# Reading a minibinder interface, variant by variant

The binder covers a patch of strands and loops on an anti-proliferative protein domain-containing protein from Caenorhabditis. This surface mixes hydrophobic side chains with acidic and basic ones.

Target sequence: MFLEVQETVRFLASFMYGRIPRSRVKAFCAHLSSLLSEAIDEKQTVERFDLIVFADGKSDEAIVQAARRAYVHLTELQECMNNGLIMEITDGRVRALTPFSAQIVFPKTANPMEFEKLRIH

Starting binder, 64 residues: SPLAIFEKFIRRLLRRGFFTDELFEELLEEFLRRNPQYTEEGVREMYRRVKERERRLAEERRRR

The predicted pose of the binder on its target:
Amino acid sequence: MFLEVQETVRFLASFMYGRIPRSRVKAFCAHLSSLLSEAIDEKQTVERFDLIVFADGKSDEAIVQAARRAYVHLTELQECMNNGLIMEITDGRVRALTPFSAQIVFPKTANPMEFEKLRIH
Amino acid sequence: SPLAIFEKFIRRLLRRGFFTDELFEELLEEFLRRNPQYTEEGVREMYRRVKERERRLAEERRRR
């Protein structure tokens, strides 16, 4: 689930840029990627890995530790993410779940023409 | 559906111990504002059913 972890982290970072210094966001992403990869590997039998990003002032340990290691206060992180957020990580799919919506984060498009255009960068 | 999404969110958090009645009351107000086709009674019934189901599943795990 390497791509799924990267896409999860990239999605979360999108809420942080502009509010948290870029160097700290990059550090948070690096630490979270490592912590998520370890947590998923430990489970071995995971059909779905749920990452609780923010709910009622609480976050999963991977989020707490990534923030701590990147010198990002949890309150700063929580202010970037209103309402509850769960990242649903499965093989081949990442979904963001809030109380009011579900959004596919990965794959971003099933349109073959859109995939071909992504190579322009 | 919007109600199915809300139920899923609640269920996932209940299993992890991250969901409380206080959080439900806070989210219920916003849910009904976004989804006026639902009634407060209907959403509260969904919450009661989800709590009972998760309580029973937790008891079954402890028996194993």

Below, residues numbered 48 and above belong to the target, and lower numbers to the binder. The binder's first helix lies across Ile52, Ile86 and Leu97, and its second reaches Asp56, Pro99 and Phe100.

All structures and binding changes here are computational predictions, not measurements. Each variant is built on and compared with the running best, initially the starting binder.

## 1. Positions 9 and 18

Phe9, in the first helix, rests against target Gly84, Ile86 and Leu97 through Pro99. Loop residue Phe18 meets Ile52, Lys58 and Ser59. What do p.Phe9His and p.Phe18Trp do?

Prediction: They are expected to hurt greatly, and no reliable binding arrangement emerges. Histidine may be too polar for this hydrophobic patch, or tryptophan too bulky.

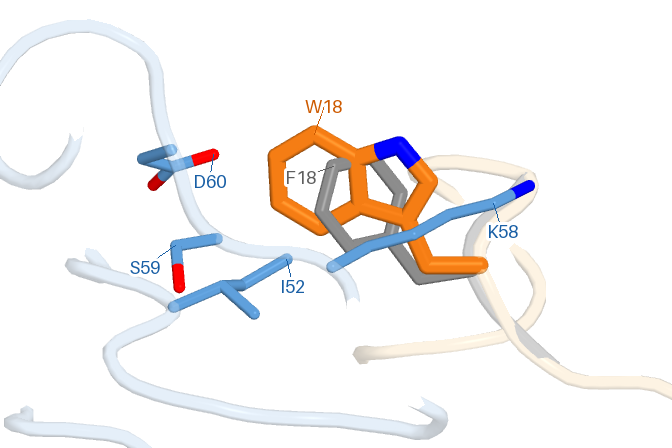
p.Phe18Trp near Ile52 and Lys58, with the variant laid onto the earlier pose (old side chain gray, new orange, target residues blue). Here and below, any dashes link polar atoms that lie close in one sampled model; some don't hold up in repeat predictions, and the text doesn't count them.

## 2. Positions 12, 13, 18 and 30

Arg12 forms salt bridges with target Asp50 and Glu88, Leu13 touches Ile52, Ala55 and Ile86, Phe18 meets Ile52, and Glu30 meets Phe100. What follows from p.Arg12Gln, p.Leu13Phe, p.Phe18Leu and p.Glu30Asp?

Prediction: The set is expected to hurt badly. The binder cannot be placed with confidence, so no single cause stands out.

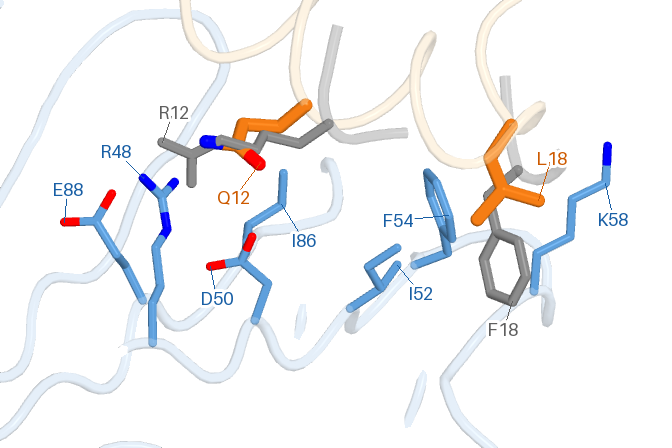
p.Arg12Gln and p.Phe18Leu near Asp50, Ile52 and Glu88.

## 3. Positions 11 and 23

Arg11 has no stable target contact, while Leu23, in the second helix, touches Asp56. How do p.Arg11Gln and p.Leu23Tyr fare?

Prediction: They are expected to help, and both enter the running best. Tyr23 lies against Ala55 and Asp56 and hydrogen-bonds to the backbones of Asp56 and Asn83. Binder Thr20 also engages Asp56. Since Gln11 stays off the target, tyrosine, with its ring and hydroxyl, is the likelier contributor.

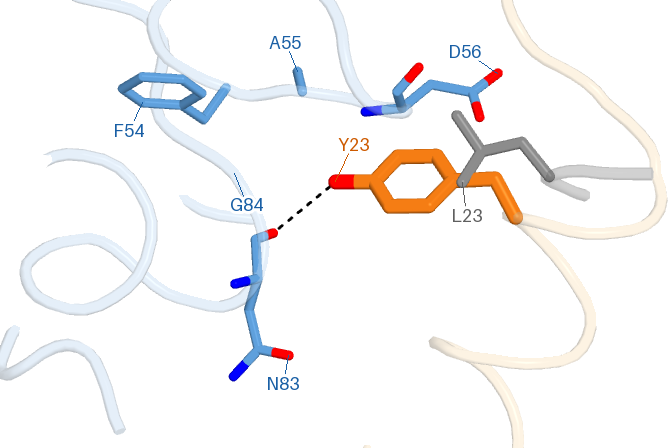
p.Leu23Tyr near Ala55, Asp56 and Asn83.

## 4. Positions 18, 27, 30 and 34

Phe18 touches target Ile52 and Lys58, Leu27 touches Pro99, and Glu30 and Arg34 touch Phe100. What about p.Phe18Leu, p.Leu27Tyr, p.Glu30Asp and p.Arg34Leu?

Prediction: These are expected to hurt severely, leaving the docking uncertain. Reshaping so much of the second helix may spoil its fit around Pro99 and Phe100.

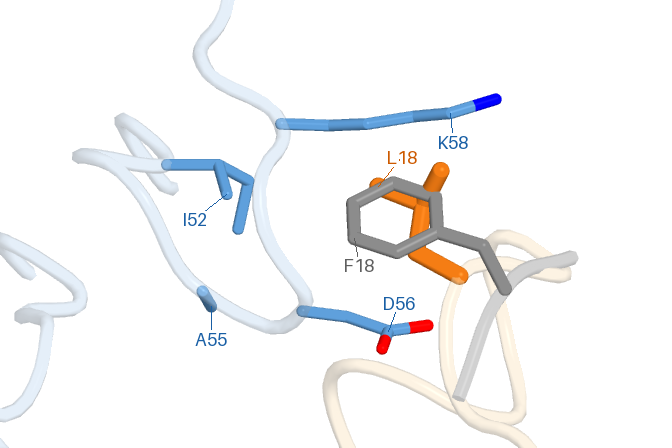
p.Phe18Leu near Ile52 and Lys58.

## 5. Positions 9, 12, 19 and 27

Phe9 covers target Ile86 and Leu97, Arg12 pairs with Asp50 and Glu88, Phe19 grazes Asp56, and Leu27 meets Pro99. What comes of p.Phe9Thr, p.Arg12Asn, p.Phe19His and p.Leu27Val?

Prediction: They are expected to hurt greatly, with no dependable complex. Every side chain shrinks, plausibly leaving gaps.

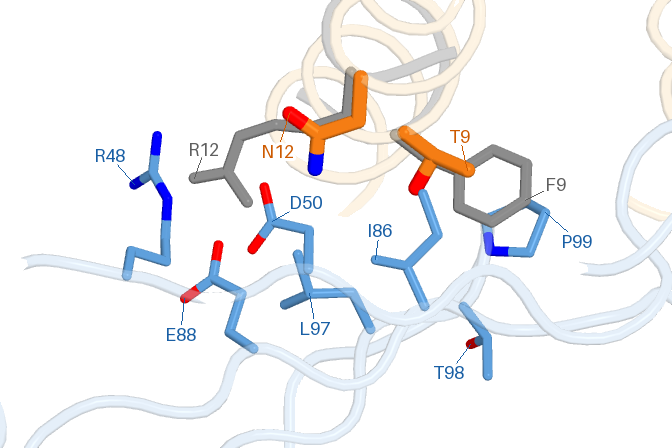
p.Phe9Thr and p.Arg12Asn near Asp50, Ile86 and Leu97.

## 6. Positions 18 and 23

Phe18 lies against target Ile52 and Lys58, and Tyr23 hydrogen-bonds to the Asp56 and Asn83 backbones. What is the effect of p.Phe18Arg and p.Tyr23Phe?

Prediction: The pair is expected to hurt. Arg18 gains salt bridges with Asp56 and Asp60, but Phe23 has no hydroxyl to bond with, and Thr20 loses its hydrogen bonds to Asp56. Those losses may outweigh the new charge pairs.

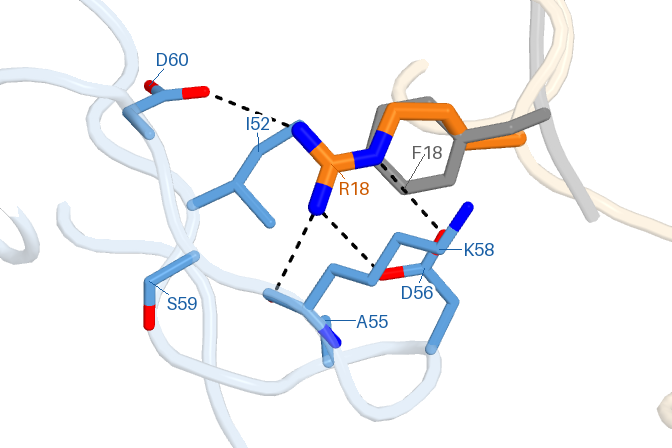
p.Phe18Arg near Ile52, Asp56 and Asp60.

## 7. Positions 5 and 18

Ile5 touches target Ser101, and Phe18 touches Ile52 and Lys58. Where do p.Ile5Phe and p.Phe18His lead?

Prediction: They are expected to hurt substantially. Phe5 adds contact with Ala102, while His18 keeps Lys58 but leaves Ile52. Uncovering that hydrophobic residue may contribute, though the contacts hardly explain so large a drop.

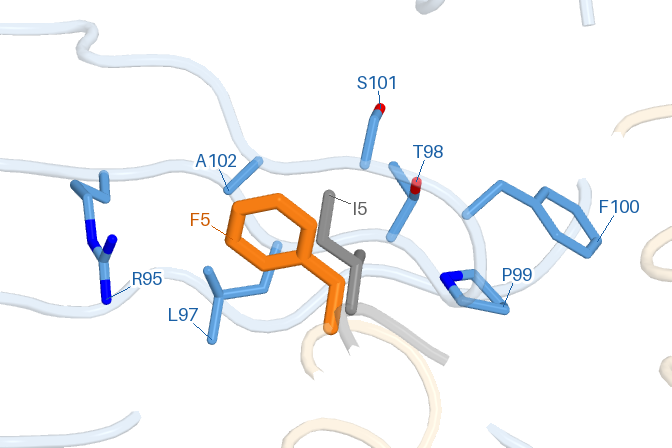
p.Ile5Phe near Ser101 and Ala102.

## 8. Positions 12 and 18

Arg12 pairs with target Asp50 and Glu88 but sits near the like-charged Arg48 and Arg95. Phe18 meets Ile52 and Lys58. What do p.Arg12Val and p.Phe18Arg achieve?

Prediction: They are expected to make little difference, and neither is kept. Val12 touches Asp50 and Ile86, and Arg18 pairs with Asp60. The new salt bridge and reduced repulsion at position 12 may offset the lost bridges.

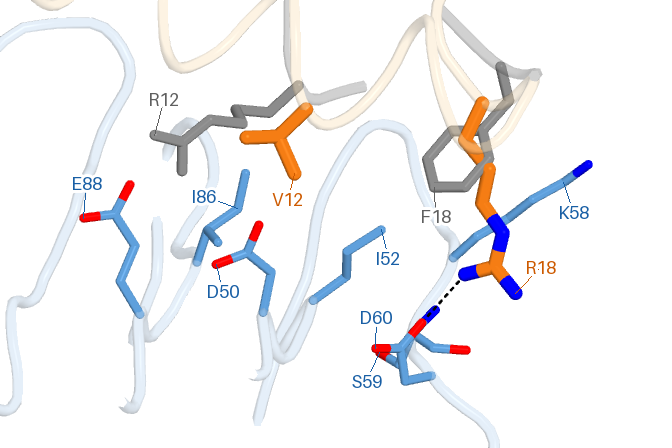
p.Arg12Val and p.Phe18Arg near Asp50, Asp60 and Ile86.

## 9. Positions 9 and 30

Phe9 spans target Gly84, Ile86 and Leu97 through Pro99, while Glu30 touches Phe100. How do p.Phe9Leu and p.Glu30Ala perform?

Prediction: They are expected to hurt heavily. Ala30 still meets Phe100, but Leu9 no longer reaches Gly84 or Ile86. Hydrophobicity without a ring's reach seems insufficient here.

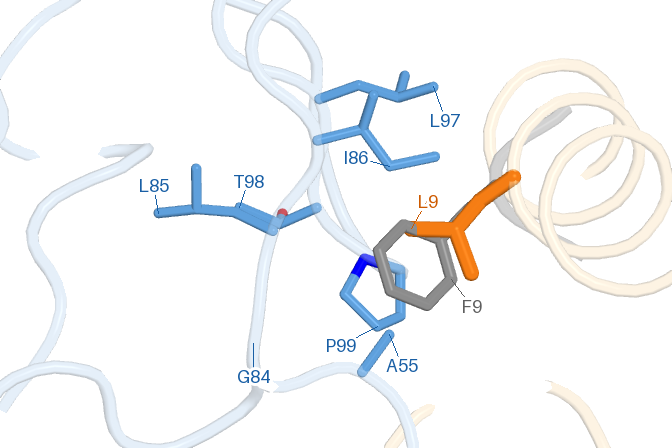
p.Phe9Leu near Gly84, Ile86 and Leu97.

## 10. Positions 9 and 27

Phe9 and Leu27 both contact target Pro99. What happens with p.Phe9Leu and p.Leu27Tyr?

Prediction: This pairing is expected to hurt greatly, and the binder's placement becomes doubtful. A ring added at 27 apparently cannot replace the one removed at 9.

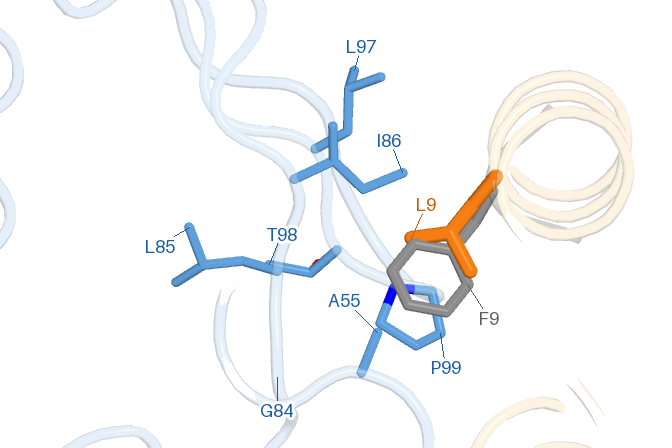
p.Phe9Leu near Ile86, Leu97 and Pro99.

## 11. Positions 13 and 18

Leu13 sits among target Ile52, Ala55 and Ile86, and Phe18 shares Ile52. What results from p.Leu13Trp and p.Phe18Leu?

Prediction: They are expected to hurt sharply, yielding no trustworthy arrangement. Tryptophan may overfill the space that leucine occupies.

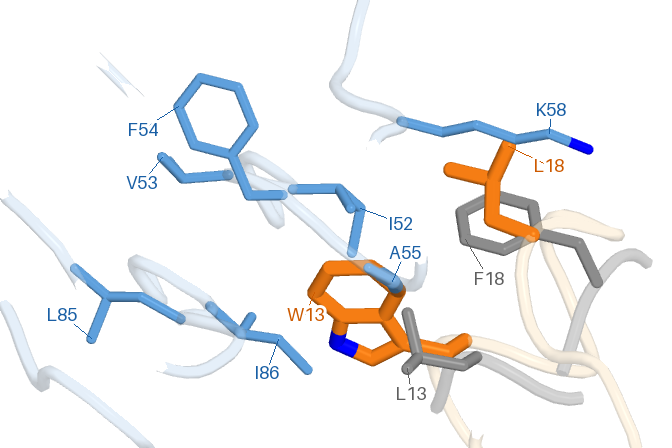
p.Leu13Trp and p.Phe18Leu near Ile52, Ala55 and Ile86.

## 12. Positions 12, 13, 23 and 31

Arg12 pairs with target Asp50 and Glu88, Leu13 touches Ile52, Tyr23 bonds to Asp56 and Asn83, and Phe31 meets Phe100. What about p.Arg12Gly, p.Leu13Phe, p.Tyr23Leu and p.Phe31Ile?

Prediction: The combination is expected to hurt severely, and the docking is unresolved. Glycine may loosen the helix, and leucine cannot make tyrosine's side-chain hydrogen bonds.

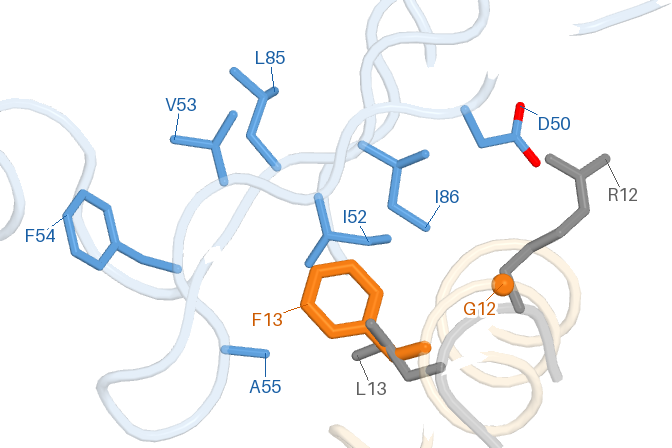
p.Leu13Phe and p.Arg12Gly near Asp50, Ile52 and Ile86.

## 13. Positions 8, 9, 18 and 26

Lys8 touches target Leu97 near the like-charged Arg95, Phe9 spans Gly84, Ile86 and Leu97 through Pro99, Phe18 meets Ile52 and Lys58, and Glu26 has no stable contact. What do p.Lys8His, p.Phe9Tyr, p.Phe18Arg and p.Glu26Lys do?

Prediction: They are expected to help, and all join the running best. His8 hydrogen-bonds to Glu88 and Arg95, and Tyr9 preserves the ring's contacts. Arg18 pairs with Asp60 while touching Ile52, and Lys26 pairs with Asp56, although Arg12 loses Glu88. Better charge matching is a likely reason, but no mutation is isolated.

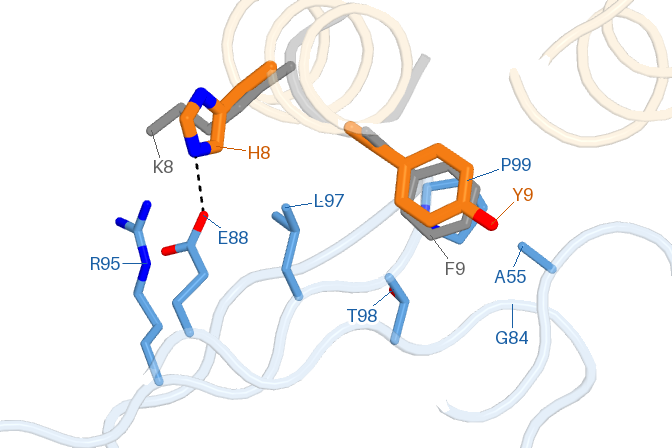
p.Phe9Tyr and p.Lys8His near Glu88, Arg95 and Leu97.

## 14. Positions 5, 16, 18 and 34

Ile5 touches target Phe100 and Ser101, Arg16 and Arg18 each touch Ile52 and pair with Asp60, and Arg34 meets Phe100. What follows from p.Ile5Val, p.Arg16Thr, p.Arg18Leu and p.Arg34Tyr?

Prediction: These are expected to hurt greatly. Val5 keeps its contacts and Leu18 meets Ile52 and Lys58, but Thr16 and Tyr34 disengage. Losing the salt bridges to Asp60, and that of Lys26 to Asp56, probably matters.

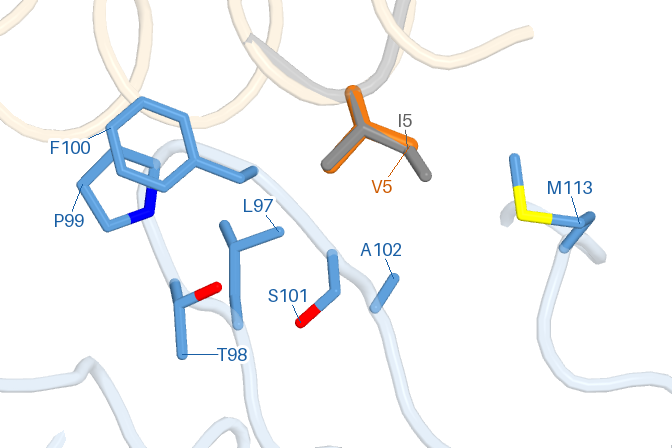
p.Ile5Val near Phe100 and Ser101, with the old binder laid onto the new pose.

## 15. Positions 12 and 13

Arg12 pairs with target Asp50, and Leu13 touches Ile52, Ala55 and Ile86. How do p.Arg12Leu and p.Leu13Gln fare?

Prediction: They are expected to hurt. Leu12 touches Asp50 without a salt bridge, Gln13 retains only Ile86, and Lys26 releases Asp56. Polar glutamine likely suits the hydrophobic patch poorly.

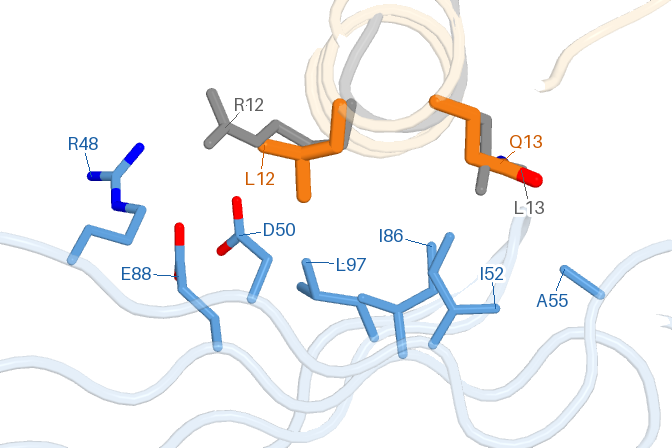
p.Arg12Leu and p.Leu13Gln near Asp50, Ile52 and Ile86.

## 16. Positions 6, 9, 16 and 27

Phe6, Tyr9 and Leu27 all contact target Pro99, while Arg16 pairs with Asp60. What comes of p.Phe6Tyr, p.Tyr9Lys, p.Arg16His and p.Leu27Val?

Prediction: They are expected to hurt badly, with no convincing bound structure. A charge on the hydrophobic patch under position 9 is one plausible cause.

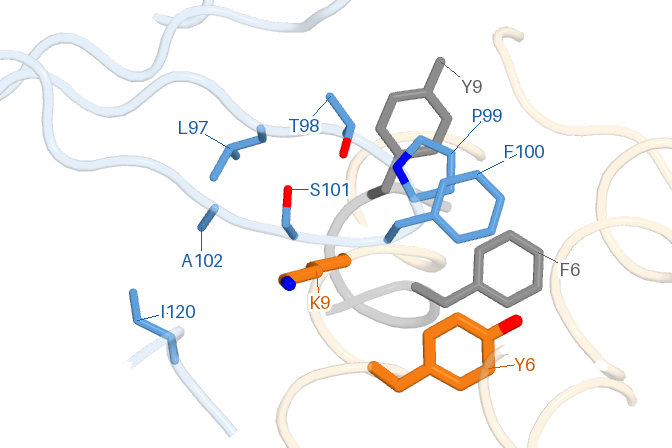
p.Tyr9Lys and p.Phe6Tyr near Leu97, Pro99 and Phe100.

## 17. Positions 12 and 13

Arg12 pairs with target Asp50 beside Arg48, and Leu13 sits among Ile52, Ala55 and Ile86. What is the effect of p.Arg12Lys and p.Leu13Phe?

Prediction: The pair is expected to hurt greatly. Yet Lys12 pairs with Asp50 and Glu88, and Phe13 keeps leucine's partners. Ile5 loses Phe100 and Lys26 loses Asp56, perhaps because the larger ring shifts the binder, but the contacts do not fully explain the drop.

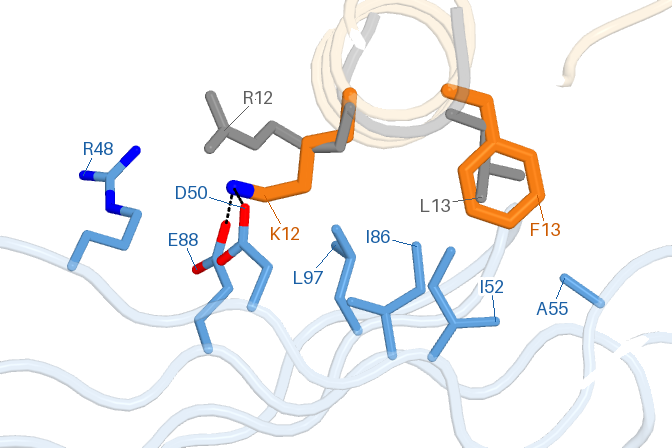
p.Arg12Lys and p.Leu13Phe near Asp50, Ile52 and Glu88.

## 18. Positions 6, 9, 18 and 30

Phe6 and Tyr9 contact target Pro99, Arg18 meets Ile52 and Asp60, and Glu30 touches Phe100. What about p.Phe6Leu, p.Tyr9Phe, p.Arg18Ala and p.Glu30Tyr?

Prediction: They are expected to hurt. Leu6, Phe9 and Tyr30 keep the same partners, whereas Ala18 only brushes Ile52 and cannot pair with Asp60, making it the leading suspect.

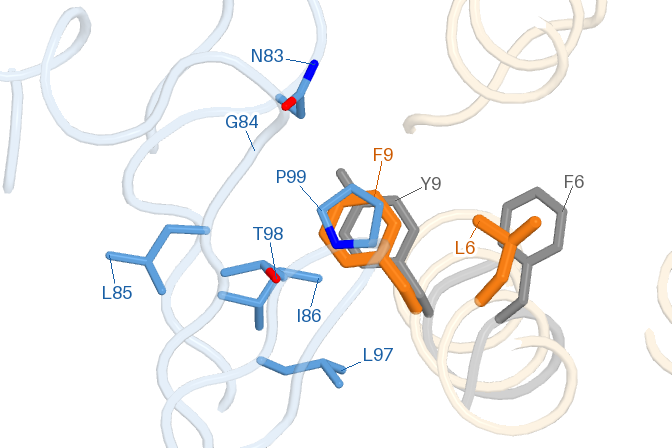
p.Tyr9Phe and p.Phe6Leu near Ile86, Leu97 and Pro99.

## 19. Positions 9, 16, 26 and 34

Tyr9 spans target Gly84, Ile86 and Leu97 through Pro99, Arg16 pairs with Asp60, Lys26 pairs with Asp56, and Arg34 touches Phe100. Where do p.Tyr9Gln, p.Arg16Met, p.Lys26Arg and p.Arg34Lys lead?

Prediction: The set is expected to hurt heavily. Gln9 bonds to the Leu97 backbone but leaves Gly84 and Ile86, and His8 loses its contacts. Met16 trades a salt bridge for packing, Arg26 keeps Asp56, and Lys34 just grazes Phe100. The missing ring is again a likely factor.

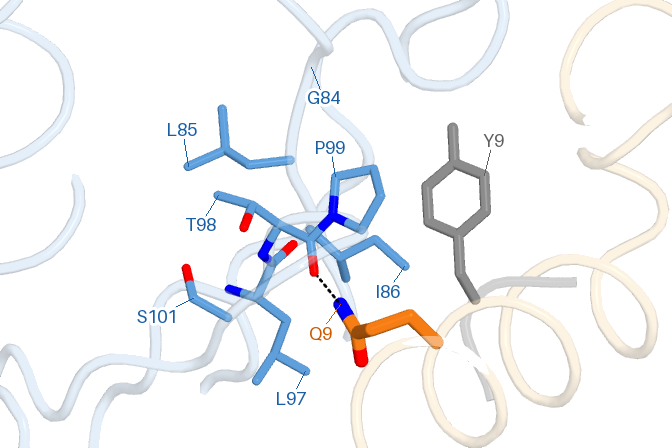
p.Tyr9Gln near Gly84, Ile86 and Leu97.

## The overall best design

Variant 13 is the overall best, with a confidently modelled interface and far better predicted binding than the start. It carries p.Lys8His, p.Phe9Tyr, p.Arg11Gln, p.Phe18Arg, p.Leu23Tyr and p.Glu26Lys.

Final sequence: SPLAIFEHYIQRLLRRGRFTDEYFEKLLEEFLRRNPQYTEEGVREMYRRVKERERRLAEERRRR

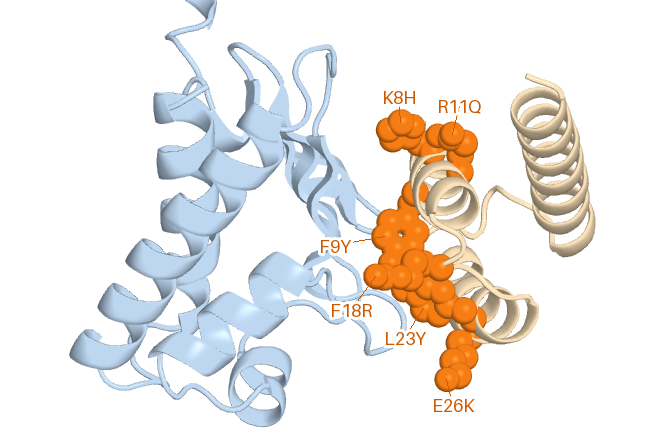
The final complex, target pale blue and binder pale orange, with side chains that differ from the start as orange spheres.

## What this target wants from a binder

The predictions favor a hydrophobic center: phenylalanine or tyrosine at binder position 9, spanning target Ile86 and Leu97 through Pro99, and leucine at 13 against Ile52, Ala55 and Ile86. Ile5, Phe6, Leu27, Glu30, Phe31 and Arg34 extend the cover over Pro99 and Phe100.

Around that center, they favor positive side chains facing the target's aspartates: Arg16 and Arg18 at Asp60, Lys26 at Asp56 and, less strictly, Arg12 at Asp50. Histidine at 8 suits Glu88 and Arg95. Tyrosine is favored at 23, although its backbone hydrogen bonds are absent from the final model.

They disfavor anything but those two rings at 9, bulkier or polar residues at 13, replacing Leu27, and removing the charges facing Asp60. Because the mutations always come in groups, each preference remains an inference.